Student: Which surface of the target does this nanobody cover?

Tutor: The target is leptin A from Acanthomorphata, the spiny-rayed fishes. The binder covers a patch of helices and neighbouring loops, where hydrophobic side chains mix with polar and charged ones. All structures and changes in binding described here are computed, not measured.

Student: Here is the target: MDYTLAILFSLLQLLSGGTAAPLQEEVVKMKSKVKWMAEQLMVRLDKDFLVPAGLTLSPPADDLDGPSSIVAVLEGYNSLISDTLNGVSQVKFDISSLTGYLDQWRQGHCSEQRPKPSVPGPLQELQSRKEFIHTVSIEALMRVKEFLNLLLKNLDHLETC

And the starting binder, our first parent: EVQLVESGGGLVQPGGSLTLSCAASGFTISTYALAWYRQAPGKKRELVAGVEVDGSTEYMDSVKGRFTISRDNAKNSVYLQMNSLRAEDTAVYYCAAFNQERPGLDSQYWGQGTLVTVSS

The predicted pose of the binder on its target:
Amino acid sequence: MDYTLAILFSLLQLLSGGTAAPLQEEVVKMKSKVKWMAEQLMVRLDKDFLVPAGLTLSPPADDLDGPSSIVAVLEGYNSLISDTLNGVSQVKFDISSLTGYLDQWRQGHCSEQRPKPSVPGPLQELQSRKEFIHTVSIEALMRVKEFLNLLLKNLDHLETC
Amino acid sequence: EVQLVESGGGLVQPGGSLTLSCAASGFTISTYALAWYRQAPGKKRELVAGVEVDGSTEYMDSVKGRFTISRDNAKNSVYLQMNSLRAEDTAVYYCAAFNQERPGLDSQYWGQGTLVTVSS
């Protein structure tokens, strides 16, 4: 009985430790956490930054390549949101929490870091105008909201690394 | 009650001109950055033009040389002069005002929009 249980434990441990990719259960937990964080950030953006209903459209779905592209996009827009705007510090912190979580996921579950993606055209356009802190910050907030909506719509198909 | 009210939209032929006006009430624009945005059906919103408190202006590339934004603090109004209009300029145009030192929703005000249609 003792040897049989020890053999079963060893076999079970060997089977569970043999995968190179993240386990499906861990992927489900990651996507649930990302969903929750994105939804909370959307609630804050909707509460604090009204935009007329006719001014919003989702970006194309093919702009999502996984955690590294999400981090690059969100950090890029977050850097363009001026710290001097009243009421944005919590939004900027929530963005950094989401990108920080995705960075921890990449470091803990991905065997090879993907190259940083090139800067997207819409982000480059805002960076070229960064001296206009009001319009650039508001536009960056709107684009974060649009990107989060795209992320939430496409979460099931998101690459995990 | 705070309001931004756009006017001057309408139907115009390609190559024509139109002046949009946006009158503010319930606050003074002198400490606000002002902007015009537009959105056509099925397209993303665009910043068309902006003017800062210090009078610095910005324009989207496709309207440079054709559109002029101006502010008149004495009349509490912002304007968009649109010349050499094209079919792709057809959109609902929205006036906006921003002040980073105001709390919460008072940091931004939006108008309800005025429709500009450019068609032959």
């Amino acid at each position: 009985m003792d040897y049989t249980l020890a053999i079963l434990f060893s076999l079970l441990q060997l089977l569970s430790g043999g995968t190179a990719a993240p386990l499906q259960e861990e992927v489900v937990k990651m996507k649930s956490k990302v969903k929750w964080m994105a939804e909370q950030l959307m609630v804050r953006l909707d509460k604090d930054f009204l935009v007329p209903a006719g001014l919003t459209l989702s970006p194309p779905a093919d702009d999502l390549d996984g955690p590294s592209s999400i981090v690059a996009v969100l950090e890029g827009y977050n850097s363009l949101i001026s710290d001097t705007l009243n009421g944005v510090s919590q939004v900027k912190f929530d963005i950094s929490s989401l990108t920080g979580y995705l960075d921890q996921w990449r470091q803990g579950h991905c065997s090879e870091q993907r190259p940083k993606p090139s800067v997207p055209g819409p982000l480059q356009e805002l960076q070229s105008r960064k001296e206009f802190i009001h319009t650039v910050s508001i536009e960056a907030l709107m684009r974060v909201k649009e990107f989060l909506n795209l992320l939430l719509k496409n979460l099931d198909h998101l690459e995990t690394c | 009650e705070v309001q931004l009210v756009e006017s001057g939209g309408g139907l115009v032929q390609p190559g024509g001109s139109l002046t949009l006006s946006c009158a503010a009430s319930g606050f003074t624009i002198s400490t606000y950055a002002l902007a015009w945005y537009r959105q056509a059906p099925g397209k993303k919103r665009e910043l068309v033009a902006g003017v800062e408190v210090d009078g610095s202006t910005e324009y989207m590339d496709s309207v440079k040389g054709r559109f002029t934004i101006s502010r008149d603090n004495a009349k509490n109004s912002v304007y968009l002069q649109m010349n050499s209009l094209r079919a792709e300029d057809t959109a609902v145009y929205y006036c906006a005002a921003f002040n980073q030192e105001r709390p919460g929703l008072d940091s931004q005000y939006w108008g309800q929009g005025t429709l500009v249609t450019v068609s032959s």

In the first step, the binder's Glu58, in CDR2, forms a salt bridge with target Arg129, packs against Phe132 and hydrogen-bonds to Thr135. In CDR3, Phe98 rests on target Thr135 and Ile138, and Pro103 grazes Asn86. Do Glu58→Pro, Phe98→Asn and Pro103→Ile together weaken the interaction?

Tutor: Yes, they are predicted to weaken it, so the parent stays. The variant cannot be placed reliably. Losing a charge pair and an aromatic contact could explain the result, but the mutations cannot be separated.

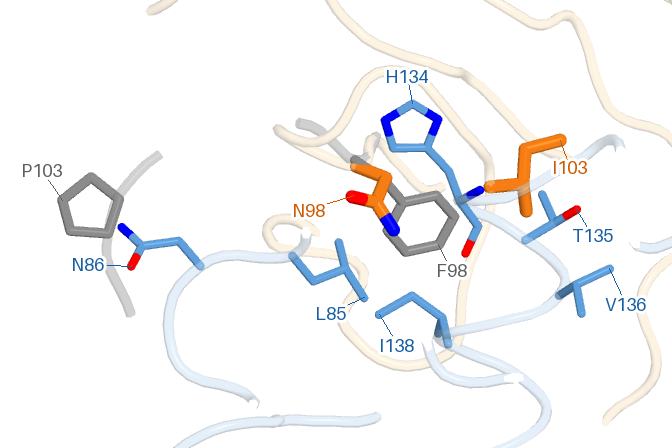
Pro103→Ile and Phe98→Asn on the parent's pose near target Asn86, Thr135 and Ile138, with old side chains gray, new ones orange and target residues blue. These views use one predicted model apiece and draw its polar contacts as dashes; some don't hold up in repeat predictions, and the text doesn't count them.

Student: The binder's Glu52, in CDR2, hydrogen-bonds to target His134, while Phe98 lies on target Thr135 and Ile138. Before I order Glu52→Gly with Phe98→Leu, do they hurt binding?

Tutor: Yes, predicted binding suffers. No dependable pose emerges, but glycine has no side chain to make that bond, and leucine may fill the ring's space poorly.

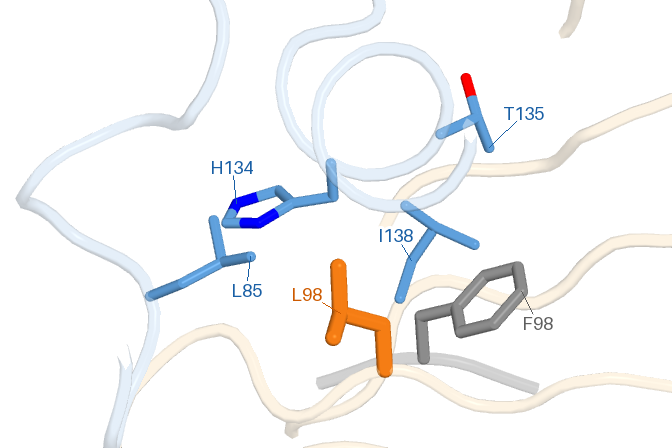
Phe98→Leu beside target His134, Thr135 and Ile138.

Student: Next come Glu52→Tyr, Gln100→His and Pro103→Ala. Glu52 bonds to target His134 and Pro103 brushes Asn86. Gln100, in CDR3, packs against target Leu85 and His134, with a backbone hydrogen bond to Asn86. Harmful or helpful?

Tutor: Very harmful in the prediction, with no trustworthy pose. Two new rings near target His134 might crowd it, though that is conjecture.

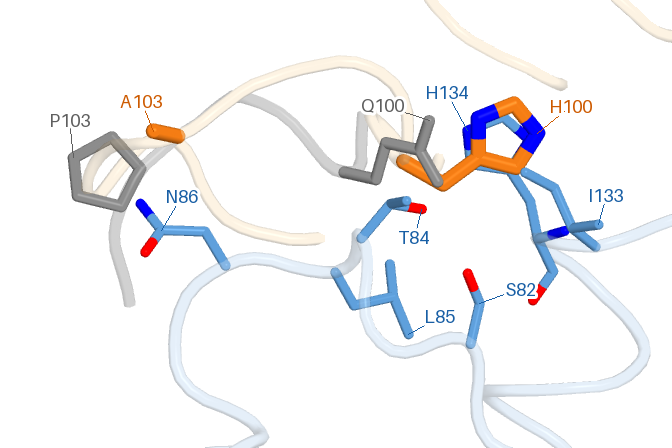
Gln100→His and Pro103→Ala on the parent's pose, near target Leu85, Asn86 and His134.

Student: In CDR3, Asn99 only skims target His134, as Pro103 does Asn86. Would Asn99→Asp with Pro103→Asn help or hurt?

Tutor: They are predicted to help, and this variant becomes the parent. Both new residues still make only glancing contact. However, binder Leu105 gains a backbone hydrogen bond with target Asn86 and packing against Val88, while binder Arg45 leaves target Leu55. Replacing a rigid proline may let the loop settle differently, though the aspartate could also contribute.

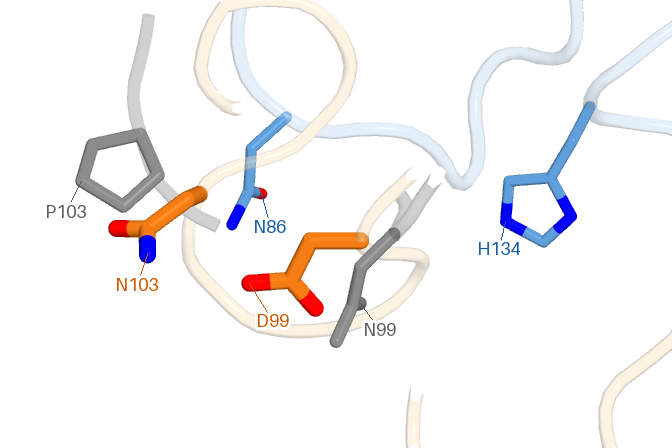
Pro103→Asn and Asn99→Asp with target Asn86 and His134.

Student: Leu105, in CDR3, now touches target Phe49 and Val88 besides bonding to Asn86. Ala35 in CDR1 and Thr57 in CDR2 just reach target Thr135 and Phe132, respectively. Do Ala35→Asp, Thr57→Ile and Leu105→Ser weaken the interaction?

Tutor: Yes, the modelled interaction weakens greatly, and the new contacts are uncertain. One possibility is that aspartate puts a charge where there is little room or water for it.

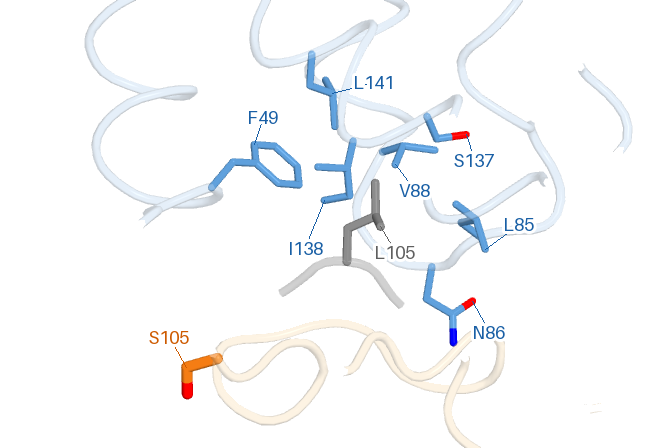
Leu105→Ser on the parent's pose, near target Phe49, Asn86 and Val88.

Student: Ser56, in CDR2, grazes target Phe132, and binder Asn103 grazes Asn86. Before I order Ser56→Met with Asn103→His, does binding suffer?

Tutor: No, the pair is predicted to be essentially neutral, so it is not kept. Methionine packs against target Phe132, while histidine stays marginal at Asn86. An added contact need not bring a net gain.

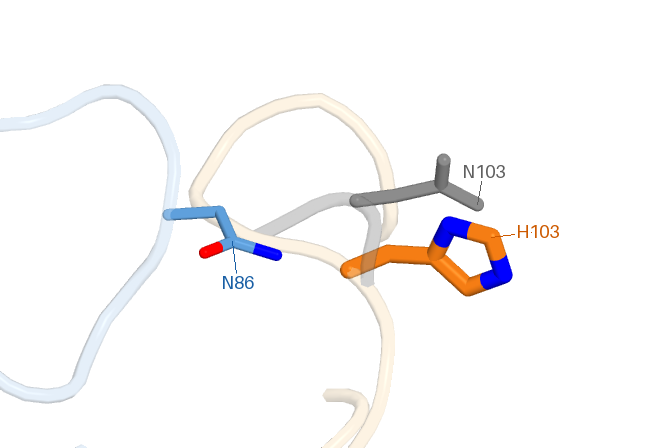
Asn103→His beside target Asn86.

Student: In this parent, Gln100 rests on target His134, and Leu105 meets target Phe49, Val88 and the Asn86 backbone. Is Gln100→Ile with Leu105→Gly harmful or helpful?

Tutor: Neither; it is computed as roughly neutral, and the parent stands. Isoleucine still packs against target His134, and glycine's backbone bonds to Asn86. Binder Gln108 gains a hydrogen bond to the target's Leu50 backbone, while binder Phe98 loses contact with His134. The leucine side chain seems dispensable, at least in this pairing.

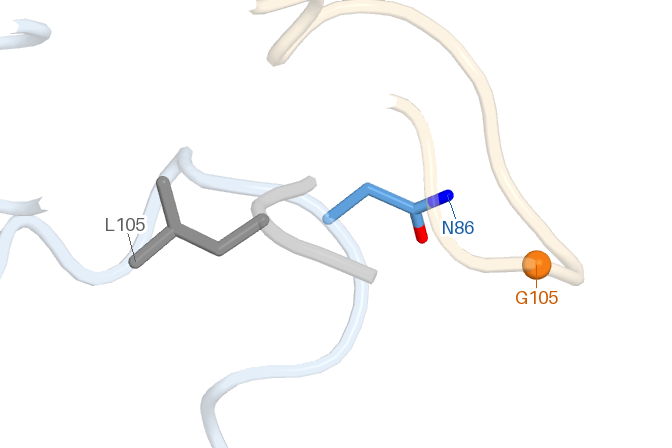
Leu105→Gly near target Asn86, with the parent laid onto the new pose.

Student: In CDR3, Arg102 and Leu105 bond to target Asn86 through their backbones, and Leu105 touches Phe49 and Val88. Binder Gln108 skims target Asp48, Phe49, Leu50 and Ile138. Would Arg102→Tyr, Leu105→Tyr and Gln108→Glu help or hurt?

Tutor: They are expected to hurt badly. Without a reliable pose, I can only suggest that the tyrosines are too bulky, or that glutamate repels target Asp48.

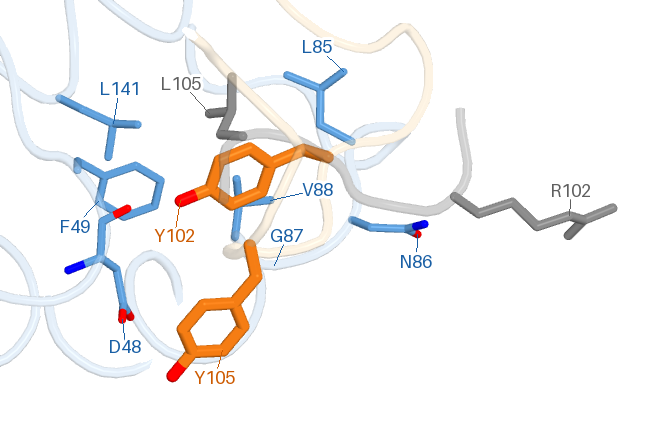
Arg102→Tyr and Leu105→Tyr on the parent's pose, near target Asp48, Phe49 and Asn86.

Student: Binder Glu52 bonds to target His134, Glu58 engages target Arg129, Phe132 and Thr135, and Asn103 brushes target Asn86. Do Glu52→Asp, Glu58→Trp and Asn103→Leu weaken the interaction?

Tutor: Yes, the predicted loss is large, and the binder's placement is unclear. Tryptophan cannot keep the salt bridge, and aspartate may fall short of its partner.

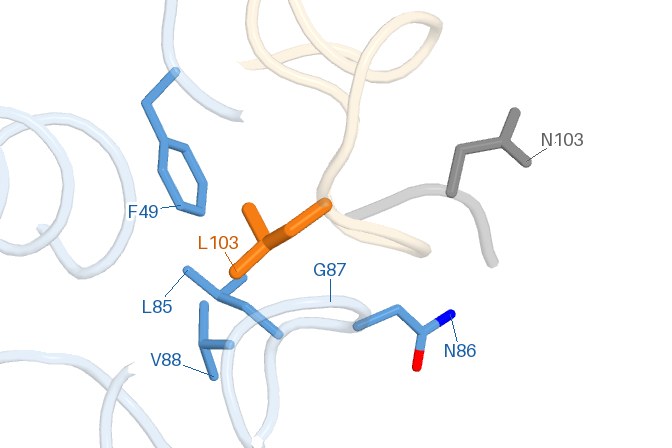
Asn103→Leu on the parent's pose, near target Leu85, Asn86 and Val88.

Student: This step has Thr57→Phe, Gln100→Met and, also in CDR3, Glu101→Asn. Gln100 lies against target His134, while Thr57 and Glu101 hardly reach target Phe132 and Asn86. Harmful or helpful?

Tutor: Helpful, by prediction, giving a new parent. Met100 packs among target Phe49, Leu85, His134 and Ile138, and its backbone bonds to Gly87 and His134. Asn101 touches target Leu85 and bonds to the Asn86 backbone, while Phe57 stays peripheral. Binder Glu52 gains hydrogen bonds to the backbones of target Ile133 and His134. Binder Arg102 and Leu105 lose their bonds to Asn86, and Leu105 shifts from target Phe49 to Leu50. Flexible, nonpolar methionine plausibly suits the hydrophobic cluster, though the mutations share the credit.

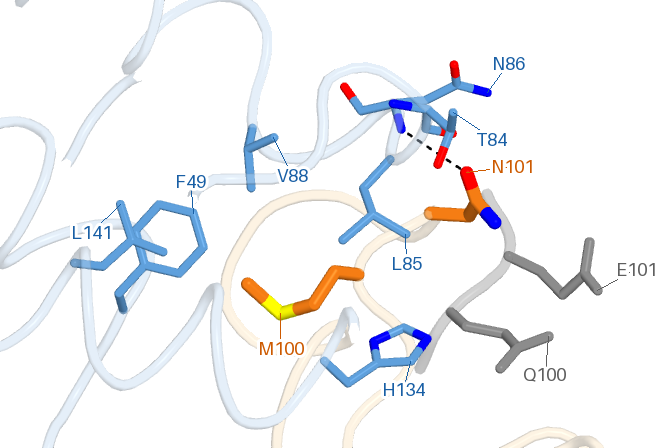
Gln100→Met and Glu101→Asn near target Phe49, Leu85, Asn86 and His134, with the previous parent laid onto the new pose.

Student: Besides making those bonds, Glu52 now packs against target Phe132 and His134. Gly104, in CDR3, skims target Asp48. Before I order Glu52→Phe with Gly104→Asn, do they hurt?

Tutor: Yes, predicted binding suffers severely, leaving no credible pose. A phenyl ring cannot replace glutamate's hydrogen bonds, and losing glycine may also strain the loop.

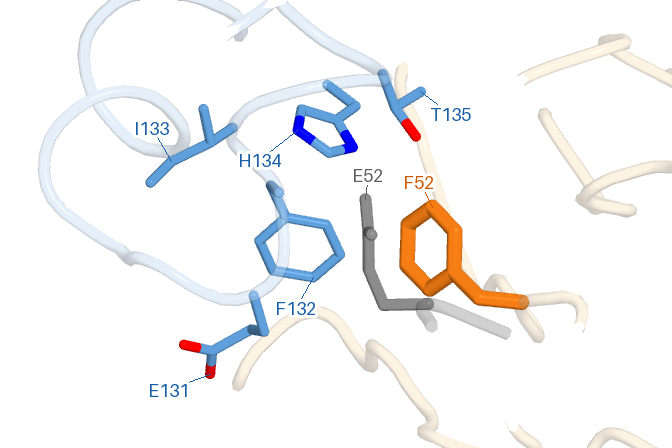
Glu52→Phe beside target Phe132, Ile133 and His134.

Student: Binder Phe57 grazes target Phe132, and Met100 sits among target Phe49, Leu85, His134 and Ile138. Would Phe57→Thr with Met100→Tyr help or hurt?

Tutor: Hurt, in the model. Threonine stays peripheral. Tyrosine keeps target Leu85 and His134 but loses Phe49 and Ile138, and its backbone bonds to Asn86 instead. Binder Glu52 loses its bonds to the target backbone, and Asn101 leaves target Leu85. The rigid ring probably fits less well than methionine, though it is not tested alone.

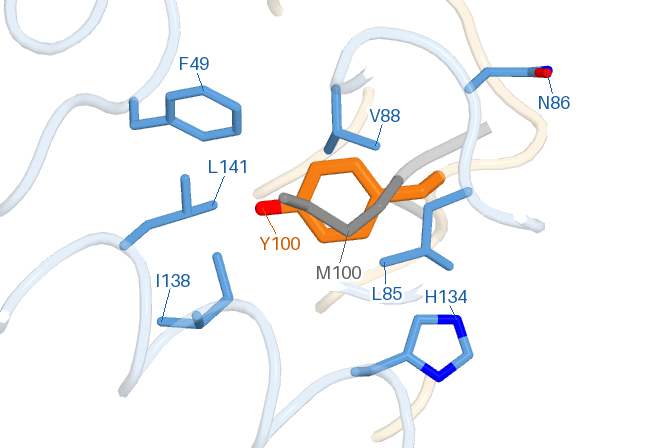
Met100→Tyr among target Phe49, Leu85, His134 and Ile138.

Student: The parent's Glu52 bonds to the target backbone at Ile133 and His134, and its Asn101 contacts target Leu85 and Asn86. Do Glu52→Asp and Asn101→Gln weaken the interaction?

Tutor: Yes, the computed weakening is large. Asp52 scarcely reaches target His134. Gln101 has a backbone bond to target Asn86 but loses Leu85, and binder Met100 loses target Phe49 and Gly87. Each mutation changes length by just one methylene, which suggests that reach matters here.

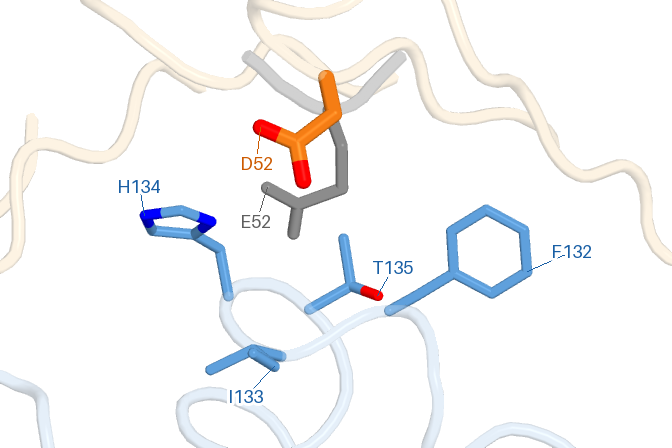
Glu52→Asp near target Ile133 and His134.

Student: Binder Glu52 holds that same backbone, and Phe98 rests on target His134 and Ile138. If I order Glu52→Val with Phe98→Tyr, does binding suffer?

Tutor: Yes, it is predicted to suffer heavily, with no settled pose. Valine's side chain cannot hydrogen-bond, and tyrosine's hydroxyl may be awkward to bury.

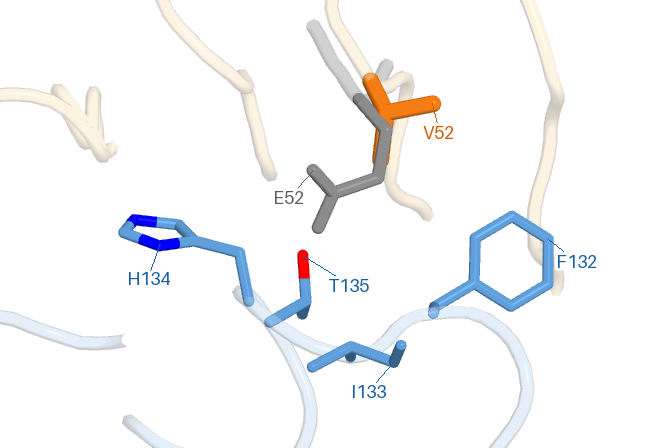
Glu52→Val beside target Phe132, Ile133 and His134.

Student: Binder Ser56, Asp99 and Gly104 lightly touch target Phe132, His134 and Asp48, respectively. Are Ser56→Arg, Asp99→Ser and Gly104→Glu harmful or helpful?

Tutor: Strongly harmful, the prediction says. Arginine bonds to the target's Glu131 backbone, but the other two make no lasting contact. Binder Met100 loses target Phe49 and Gly87, and Asn101 loses target Leu85. Asp99 or Gly104 may therefore support CDR3's shape.

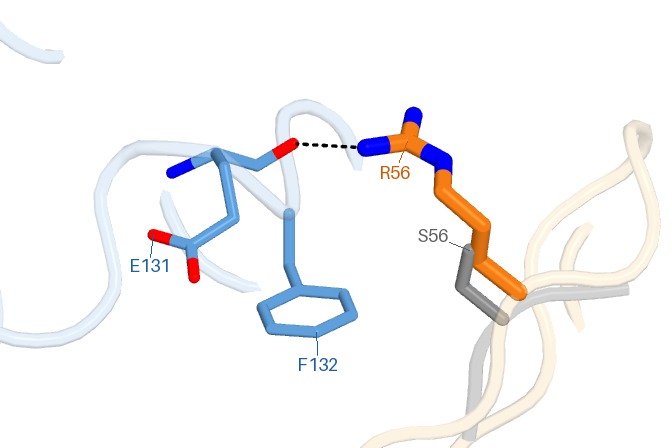
Ser56→Arg with target Glu131 and Phe132.

Student: Which design ranks best overall?

Tutor: The one carrying Thr57→Phe, Asn99→Asp, Gln100→Met, Glu101→Asn and Pro103→Asn. It is predicted to bind far better than the start, with a confidently modelled interface.

Its sequence is: EVQLVESGGGLVQPGGSLTLSCAASGFTISTYALAWYRQAPGKKRELVAGVEVDGSFEYMDSVKGRFTISRDNAKNSVYLQMNSLRAEDTAVYYCAAFDMNRNGLDSQYWGQGTLVTVSS

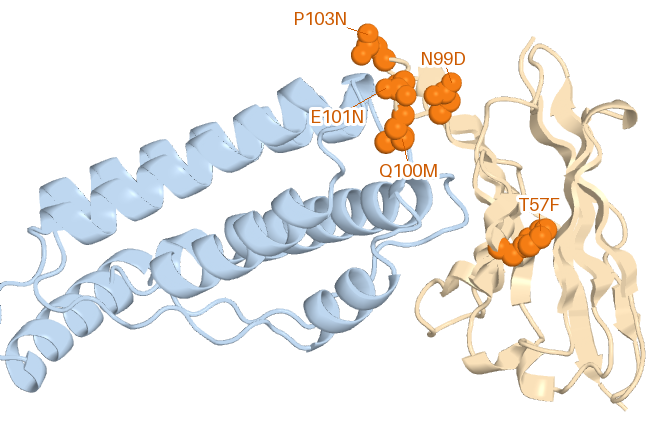
The final complex, with the target pale blue, the binder pale orange and side chains that differ from the start as orange spheres.

Student: So what does this target want from a binder?

Tutor: In CDR2, the predictions favor glutamate at 52, long enough to reach the target backbone at Ile133 and His134, and at 58, paired with target Arg129. In CDR3, they favor Phe98 against target His134 and Ile138, a flexible hydrophobic side chain at 100 reaching target Phe49 and Leu85, and a short amide at 101 beside target Asn86.

The binder's framework, never varied here, also carries the interface: Arg45 pairs with target Glu139 and Glu146, while Gln39, Tyr94 and Trp110 gather around target Leu55.

Because mutations always come in groups, each preference is an inference. Still, the predictions argue against shortening the binder's Glu52, removing either CDR2 carboxylate, or replacing Phe98 or Gly104, and against tyrosine at 100.